# Antibody Fv variants against a Candolleomyces DRBM domain-containing protein

The target is a DRBM domain-containing protein from Candolleomyces: MSDSTRDYIQMVHNQVAGSQWEHLPNRGSNLHAVRLLVNGVEQGRATATRRNTAKKIIAYAYLRGLGWVPRDEEMES

The starting Fv, numbered sequentially along each chain: VH: QVQLVQSGAEVKKPGSSVKVSCKASGYTDPLLGMHWVRQAPGQGLEWIGYIIPYFGTTEYNQNFKDKATITADESTNTAYMELSSLRSEDTAFYFCARRGEGYLYWGQGTTVTVSS VL: DIQLTQSPSSLSASVGDRVTMSCKSSQSLLLSFNGKNALAWYQQKPGKAPKLLIYWGSTLQSGVPSRFSGSGSGTDFTLTISSLQPEDIATYYCHQLFIPLTFGGGTKLEIK

Predicted starting complex, target first:
Amino acid sequence: MSDSTRDYIQMVHNQVAGSQWEHLPNRGSNLHAVRLLVNGVEQGRATATRRNTAKKIIAYAYLRGLGWVPRDEEMES
Amino acid sequence: QVQLVQSGAEVKKPGSSVKVSCKASGYTDPLLGMHWVRQAPGQGLEWIGYIIPYFGTTEYNQNFKDKATITADESTNTAYMELSSLRSEDTAFYFCARRGEGYLYWGQGTTVTVSS
Amino acid sequence: DIQLTQSPSSLSASVGDRVTMSCKSSQSLLLSFNGKNALAWYQQKPGKAPKLLIYWGSTLQSGVPSRFSGSGSGTDFTLTISSLQPEDIATYYCHQLFIPLTFGGGTKLEIK
């Protein structure tokens, strides 16, 4: 049952007009810091050991907040 | 089924402010956005803005950026909307509405009347 | 911003009639990842909150009579009442689920 509905980063890219990812300074850490902007307004930020993991966390939270995706227990575990 | 219960009707003088509350009767996912919507008498529905309770992040309709302030208290499952510098044109029904999957579900509405 | 245009603005019909009303969007509301349209229909009676009828464009909400149906995709949507009942007197709104939220101007339904 793995399909495109679990590619939250791509969903945001394709469906959220005005979305942009911004990488934030996180000097002295091995974690990547990222935020999502929609029309210049920050909608979430996260850190993770991989940049795409941080993006995926934010993308899921944003899409869930719109009620577009069901709750994903893997993302919330 | 979760219900949204809003605070009672308000009668206010021009120049004052009002704070309307919206409380969920049970568990709601704090990632789901909470919206505020205005309906002037005999008119359609106008979006004011929203908050994501988990993050406390907000976004506003440009027409309301200097009028409305939306906050939330996740520990009490309550959202608030404060309207400042009230004018008679602010007389309306004010609804809170929460995101479900593909829809909104609504509070019962709060009448705000601004008169001298 | 996504504009929603409802037509007609008002409508008068007899009990038992089939009633249709339109909601047109300035941009597609189809979400490609799930194949659903980010559009919902609401019934509102005076002094009351909007009541959900149809979500995801065509899914009937639990407890809503089966005479209500939603159809269309992308930019063109229709709400249908297959056999009008007296209690269906209301104003009907569509709204879209992107940000900023926008609503149609409504269709006011009256019984002849």

All structures here are modelled, and every effect on binding is computed from them rather than measured.

## Heavy-chain L31A and L32V

These replacements shrink two CDR-H1 leucines. Both lie against the target's helical Arg64, and Leu31 also meets Ala61. The calculation strongly disfavors the pair, so the starting design remains the current lead. No reliable pose emerges, though smaller side chains plausibly cover the helix less well.

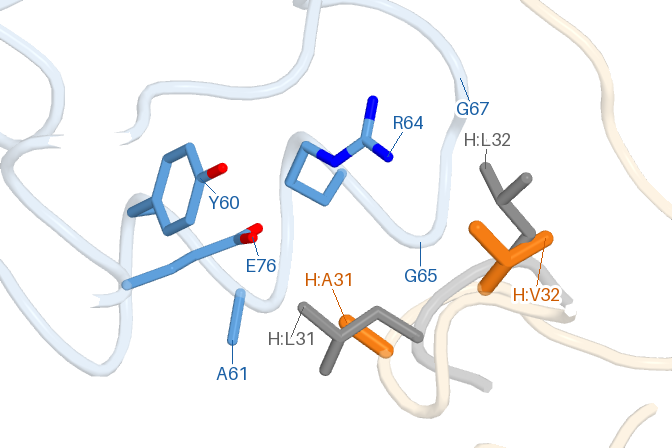
Heavy-chain L31A and L32V, with old side chains gray, new ones orange, and target residues, including Ala61 and Arg64, blue. Only one of the repeated predictions is pictured each time, with dashes for its possible hydrogen bonds; the discussion ignores those that don't recur across predictions.

## Heavy-chain L31Y

Leu31, resting on target Ala61 and Arg64, becomes tyrosine. This variant is favored and becomes the current lead. Tyr31 keeps both contacts and adds target Tyr60 and Glu76, while CDR-H2 gains packing on Ile58, Ala61 and Tyr62. The ring probably helps by covering more of the helical surface.

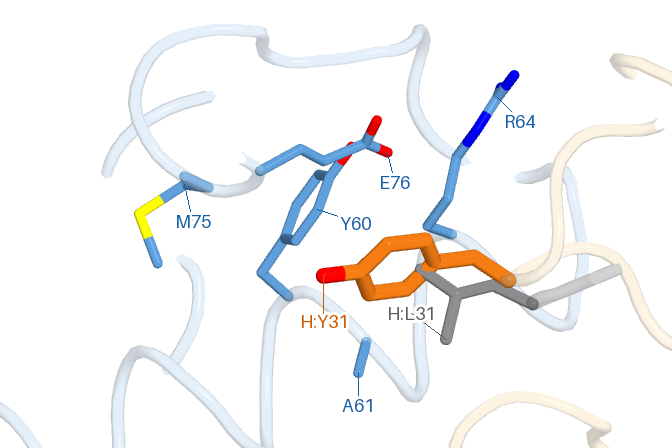
Heavy-chain L31Y with target Tyr60, Ala61, Arg64 and Glu76.

## Light-chain W56I and L97F

Both positions meet target Trp68: Trp56 in CDR-L2 by packing, and Leu97 in CDR-L3 by a backbone hydrogen bond. The variant is disfavored by a wide margin. Phe97 keeps the bond, but Ile56 finds no lasting contact. Lost aromatic packing is a likely cost, although neither replacement is tested alone.

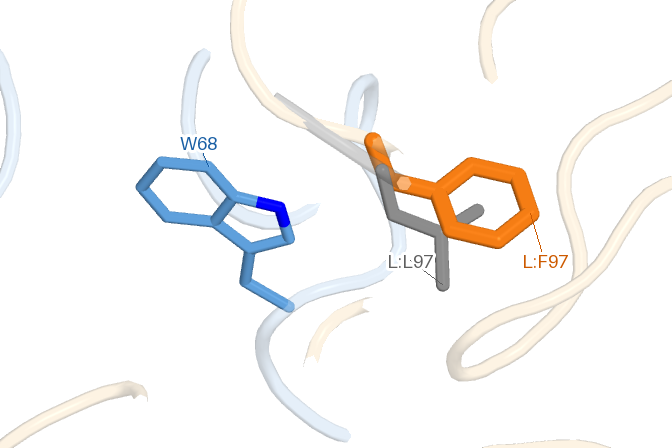
Light-chain L97F beside target Trp68.

## Heavy-chain E101L and light-chain F33Y

Heavy-chain Glu101 in CDR-H3 forms a salt bridge with target Arg64 and touches Pro70. Light-chain Phe33 in CDR-L1 sits against target Met11, Gln15, Trp68 and Val69. The calculation disfavors this pair.

Leu101 packs against target Val69 and Pro70 but has no charge for Arg64, which also loses contact with heavy-chain Leu32. Tyr33 retains only Met11 and Val69. Losses at either site could be responsible.

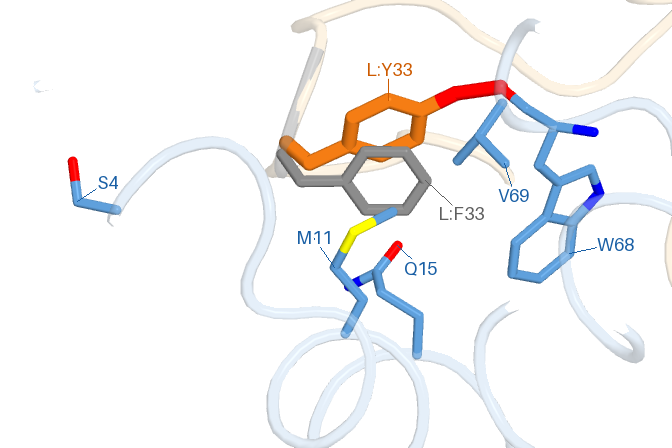
Light-chain F33Y with target Met11, Gln15, Trp68 and Val69.

## Heavy-chain I52L and T57S

In CDR-H2, Ile52 touches target Tyr62, while Thr57 lies against the strand residue Gln43 and hydrogen-bonds to its backbone. The variant is favored, and both replacements join the current lead. The old contacts persist, Leu52 also reaches target Gly65, and Ser57 adds a bond to the Gln43 side chain. Removing beta branches may let the loop fit more closely, but the two contributions cannot be separated.

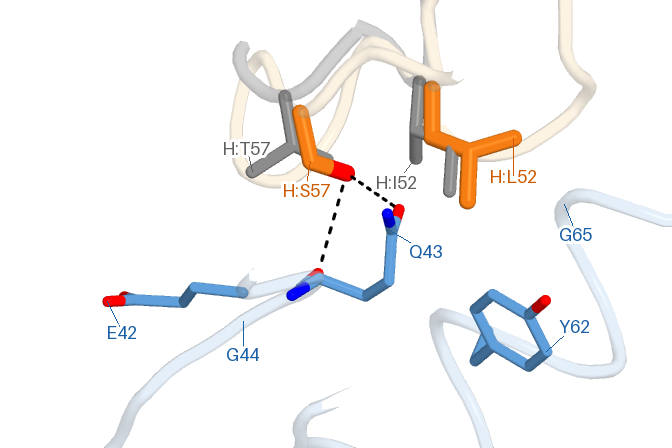
Heavy-chain I52L and T57S with target Gln43, Tyr62 and Gly65.

## Light-chain L31Y and F33L

Leu31 touches target Trp68, and Phe33 spans Met11, Gln15, Trp68 and Val69. The calculation shows no clear preference, so the current lead stays. Tyr31 adds a hydrogen bond to the Trp68 backbone, while Leu33 keeps only Met11 and Gln15. Elsewhere, new packing appears but backbone bonds to target Gly67 and Trp68 disappear, so gains and losses may cancel.

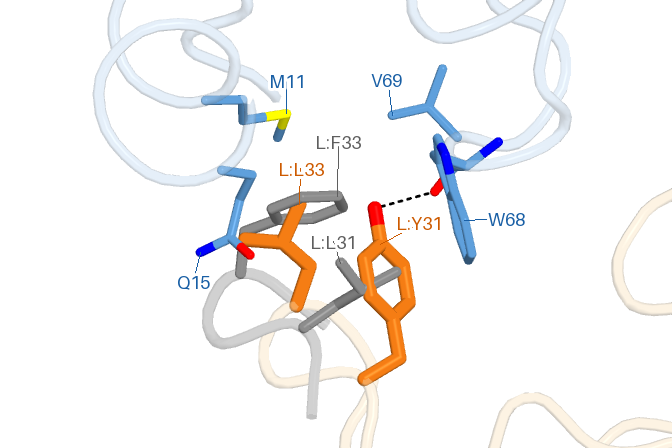
Light-chain L31Y and F33L with target Met11, Gln15, Trp68 and Val69.

## Heavy-chain R99W and G100H

In CDR-H3, Arg99 lies along target Leu66 and hydrogen-bonds to its backbone, and Gly100 only grazes Gly67. This combination is disfavored. Trp99 packs against Leu66 and Gly67 without the bond, and His100 remains marginal. Extra bulk seems a poor substitute for a well-placed hydrogen-bond donor, though losing glycine's flexibility could also matter.

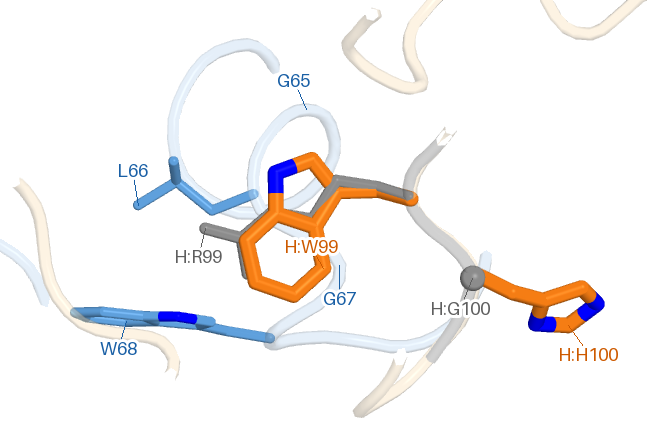
Heavy-chain R99W and G100H near target Leu66 and Gly67.

## Light-chain S32I

Ser32, which hydrogen-bonds to target Gln15, becomes isoleucine. The replacement is neither favored nor disfavored and is not kept. Ile32 packs against Gln15 and bonds to it through the backbone, as light-chain Leu30 now also does. The serine hydroxyl therefore looks dispensable.

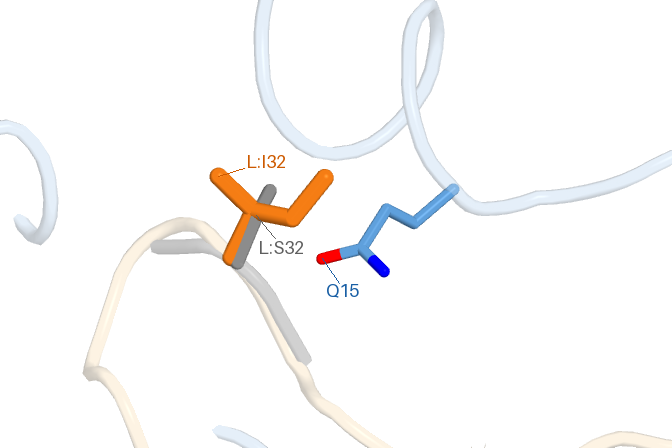
Light-chain S32I beside target Gln15.

## Heavy-chain Y31D and L52I

Tyr31 covers target Tyr60, Ala61, Arg64 and Glu76. Leu52, here returned to isoleucine, touches Tyr62 and Gly65. The calculation heavily disfavors the variant.

Asp31 gains a salt bridge to Arg64 and a backbone bond to Gly65, but leaves Tyr60 and Ala61 and puts negative charge near Glu76. Ile52 makes only glancing contact. The new ion pair apparently cannot offset the lost packing and possible repulsion.

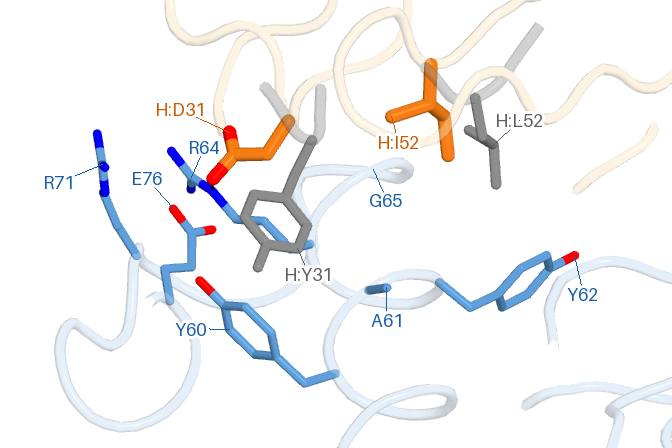
Heavy-chain Y31D and L52I with target Tyr62, Arg64, Gly65 and Glu76.

## Light-chain L30T and F98Y

Leu30 scarcely reaches target Gln15, and Phe98 in CDR-L3 rests on Trp68. The calculation is essentially indifferent, and neither replacement is retained. Thr30 stays peripheral and Tyr98 preserves the aromatic contact, which probably explains why so little changes.

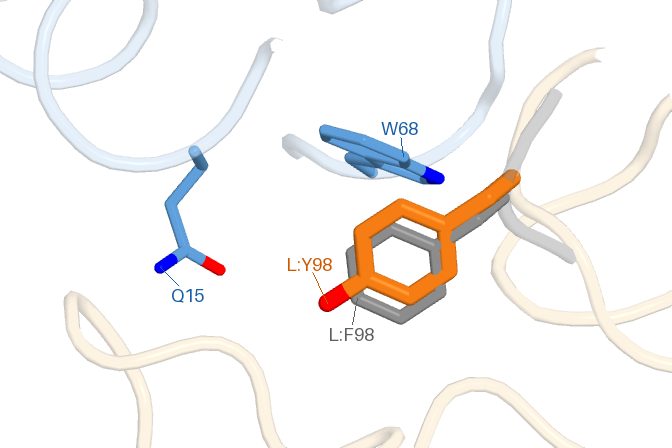
Light-chain F98Y with target Gln15 and Trp68.

## Heavy-chain Y50W and light-chain F33M

Heavy-chain Tyr50 in CDR-H2 touches target Leu66, and light-chain Phe33 meets Met11, Gln15, Trp68 and Val69. Favored by the calculation, this variant becomes the current lead.

Trp50 spans target Tyr62 and Leu66, Met33 exchanges Val69 for Leu63, and light-chain Asn34 gains a bond to the Trp68 backbone. A larger ring and a flexible methionine may fit these hydrophobic surfaces better, though neither is isolated. The gain comes even as heavy-chain Glu101 leaves target Pro70, and heavy-chain Gly102 and light-chain Leu97 lose their backbone bonds to the target.

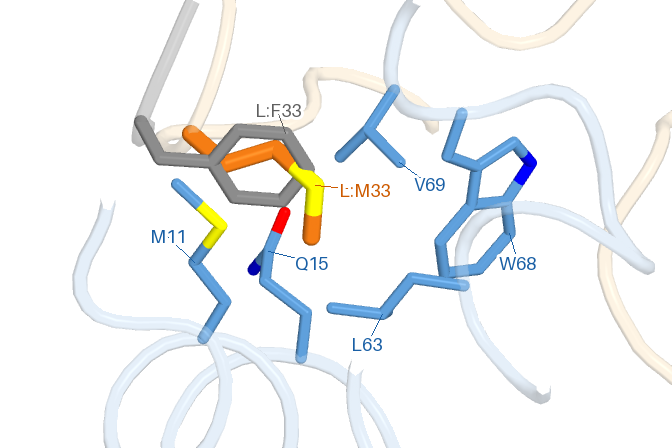
Light-chain F33M with target Met11, Gln15, Leu63, Trp68 and Val69.

## Heavy-chain E59L and light-chain L31P

Heavy-chain Glu59 in CDR-H2 only brushes target Asn39 and Gln43, while light-chain Leu31 lies on Trp68. The pair is disfavored. Leu59 finds target Val41 and CDR-H3 gains contacts, but Pro31 leaves Trp68 and light-chain Asn34 loses its bond there. Proline may distort CDR-L1, although a cost from the other replacement cannot be excluded.

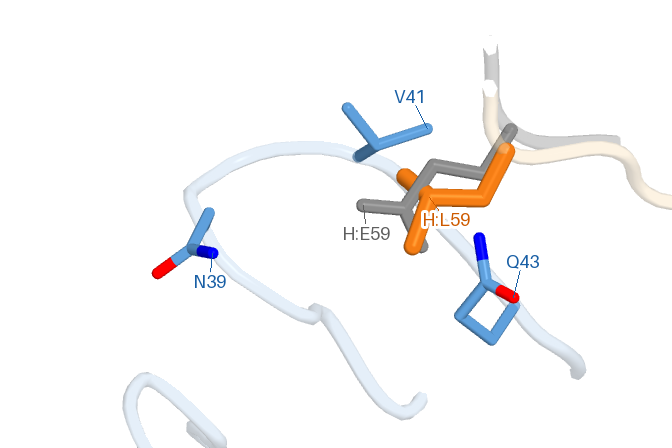
Heavy-chain E59L with target Asn39, Val41 and Gln43.

## Heavy-chain G100Q and light-chain S32K

Heavy-chain Gly100 skirts target Leu66 and Gly67, and the backbone of light-chain Ser32 bonds to Gln15. The variant comes out about level with the current lead, which stays. Gln100 remains at the margin, while Lys32 keeps the bond and adds packing on Gln15. Both positions appear to have room for these longer side chains.

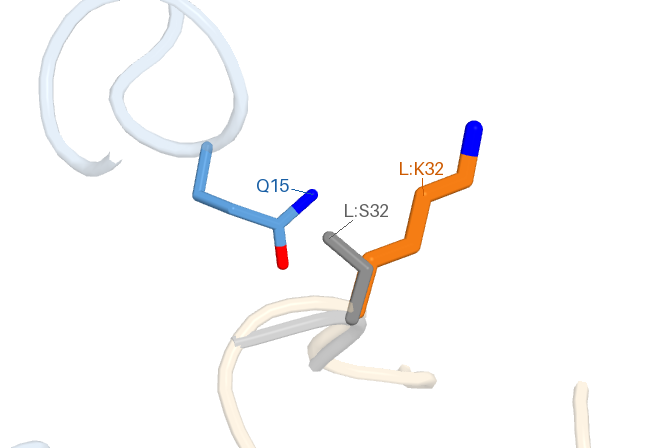
Light-chain S32K beside target Gln15.

## Heavy-chain Y31E and L32P

Tyr31 lies across target Tyr60, Ala61, Arg64 and Glu76, and Leu32 also touches Arg64. The replacements are strongly disfavored, and no dependable pose shows their contacts. Glutamate may be repelled by Glu76 while giving up the ring's packing, and proline may reshape CDR-H1.

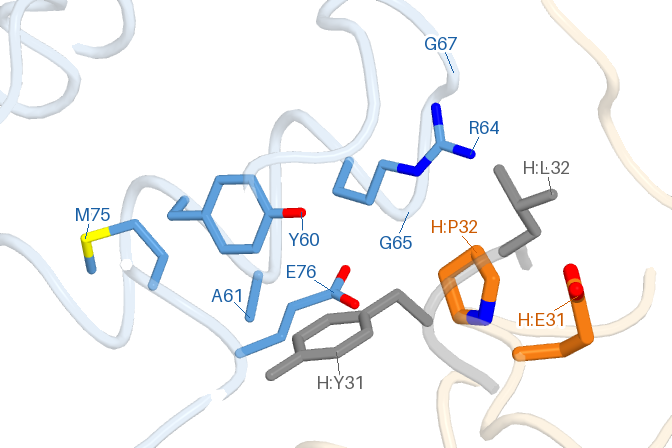
Heavy-chain Y31E and L32P, laid onto the earlier design's pose, with target Tyr60, Ala61, Arg64 and Glu76.

## Heavy-chain G33T and G100Q

Gly33 in CDR-H1 bonds backbone to backbone with target Gly65, and Gly100 hardly touches Leu66 and Gly67. The calculation disfavors this variant.

Thr33 bonds to and packs against Gly65, and Gln100 stays peripheral. However, heavy-chain Leu52 loses Gly65, and target Arg64 loses its packing with heavy-chain Leu32 and its salt bridge with Glu101. Since G100Q is tolerated in another pairing, crowding by threonine is the likelier cause, though unproven.

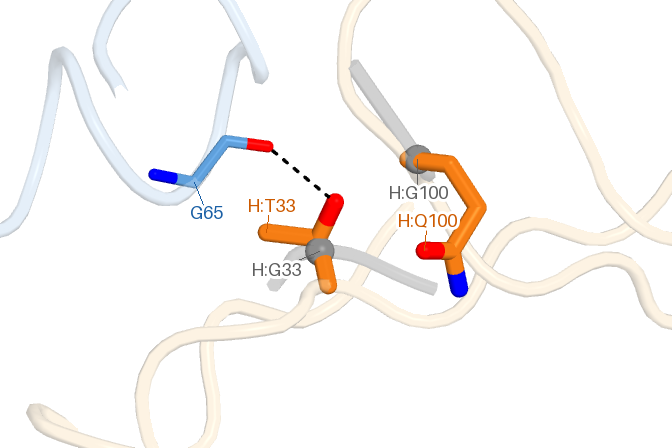
Heavy-chain G33T and G100Q with target Gly65.

## Heavy-chain Y31N and light-chain N34S

Heavy-chain Tyr31 contacts target Tyr60, Ala61, Arg64 and Glu76, and light-chain Asn34 bonds to the Trp68 backbone. The variant is sharply disfavored. Without a trustworthy pose, contacts cannot explain why, but both replacements shorten side chains that reach the target.

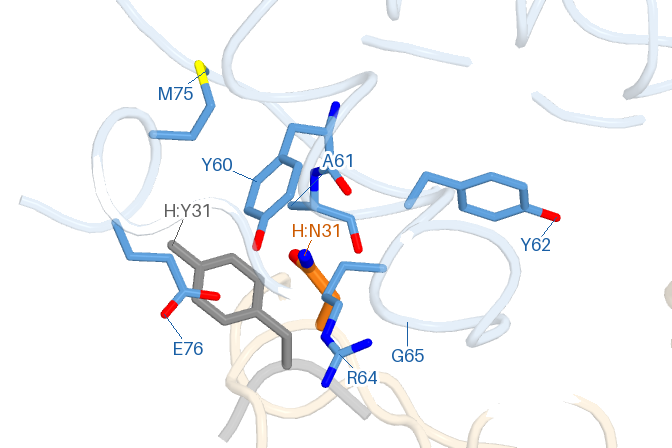
Heavy-chain Y31N, laid onto the earlier design's pose, with target Tyr60, Ala61, Arg64 and Glu76.

## Heavy-chain L31Y, Y50W, I52L and T57S with light-chain F33M

The best design carries these five replacements, and the calculation strongly favors it over the start: VH: QVQLVQSGAEVKKPGSSVKVSCKASGYTDPYLGMHWVRQAPGQGLEWIGWILPYFGSTEYNQNFKDKATITADESTNTAYMELSSLRSEDTAFYFCARRGEGYLYWGQGTTVTVSS VL: DIQLTQSPSSLSASVGDRVTMSCKSSQSLLLSMNGKNALAWYQQKPGKAPKLLIYWGSTLQSGVPSRFSGSGSGTDFTLTISSLQPEDIATYYCHQLFIPLTFGGGTKLEIK

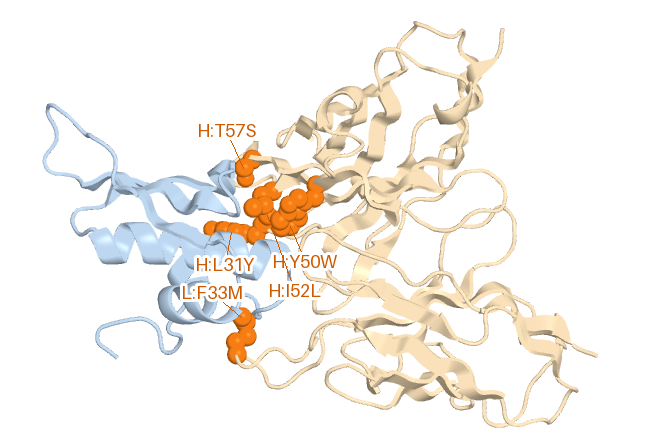
The whole final complex, with the target pale blue, the binder pale orange, and side chains that differ from the start as orange spheres.

On the target helix around Ala61 and Arg64, the predictions favor broad aromatic and hydrophobic cover. Tyrosine at heavy-chain 31 has the clearest support, being the only replacement favored on its own. Heavy-chain Trp50 and Leu52, each favored within a pair, cover target Tyr62, while Tyr54 and Phe55 cover Ala61. Target Arg64 takes packing from heavy-chain Tyr31 and Leu32 and salt bridges from Asp29 and Glu101. Heavy-chain Gly33, Ser57 and Arg99 supply hydrogen bonds to the target backbone.

Around target Trp68, the predictions favor hydrophobic contact from light-chain Leu31, Met33, Trp56 and Phe98, with Asn34 bonding to its backbone. Light-chain positions 30 and 32 tolerate the replacements tried, and 98 accepts tyrosine.

The disfavored variants are all pairs, so their warnings are tentative. They argue against small or acidic residues at heavy-chain 31, proline at heavy-chain 32 or light-chain 31, and added bulk at heavy-chain 33. They also argue against giving up the ring of light-chain Trp56 or the polar contacts of heavy-chain Arg99 and Glu101.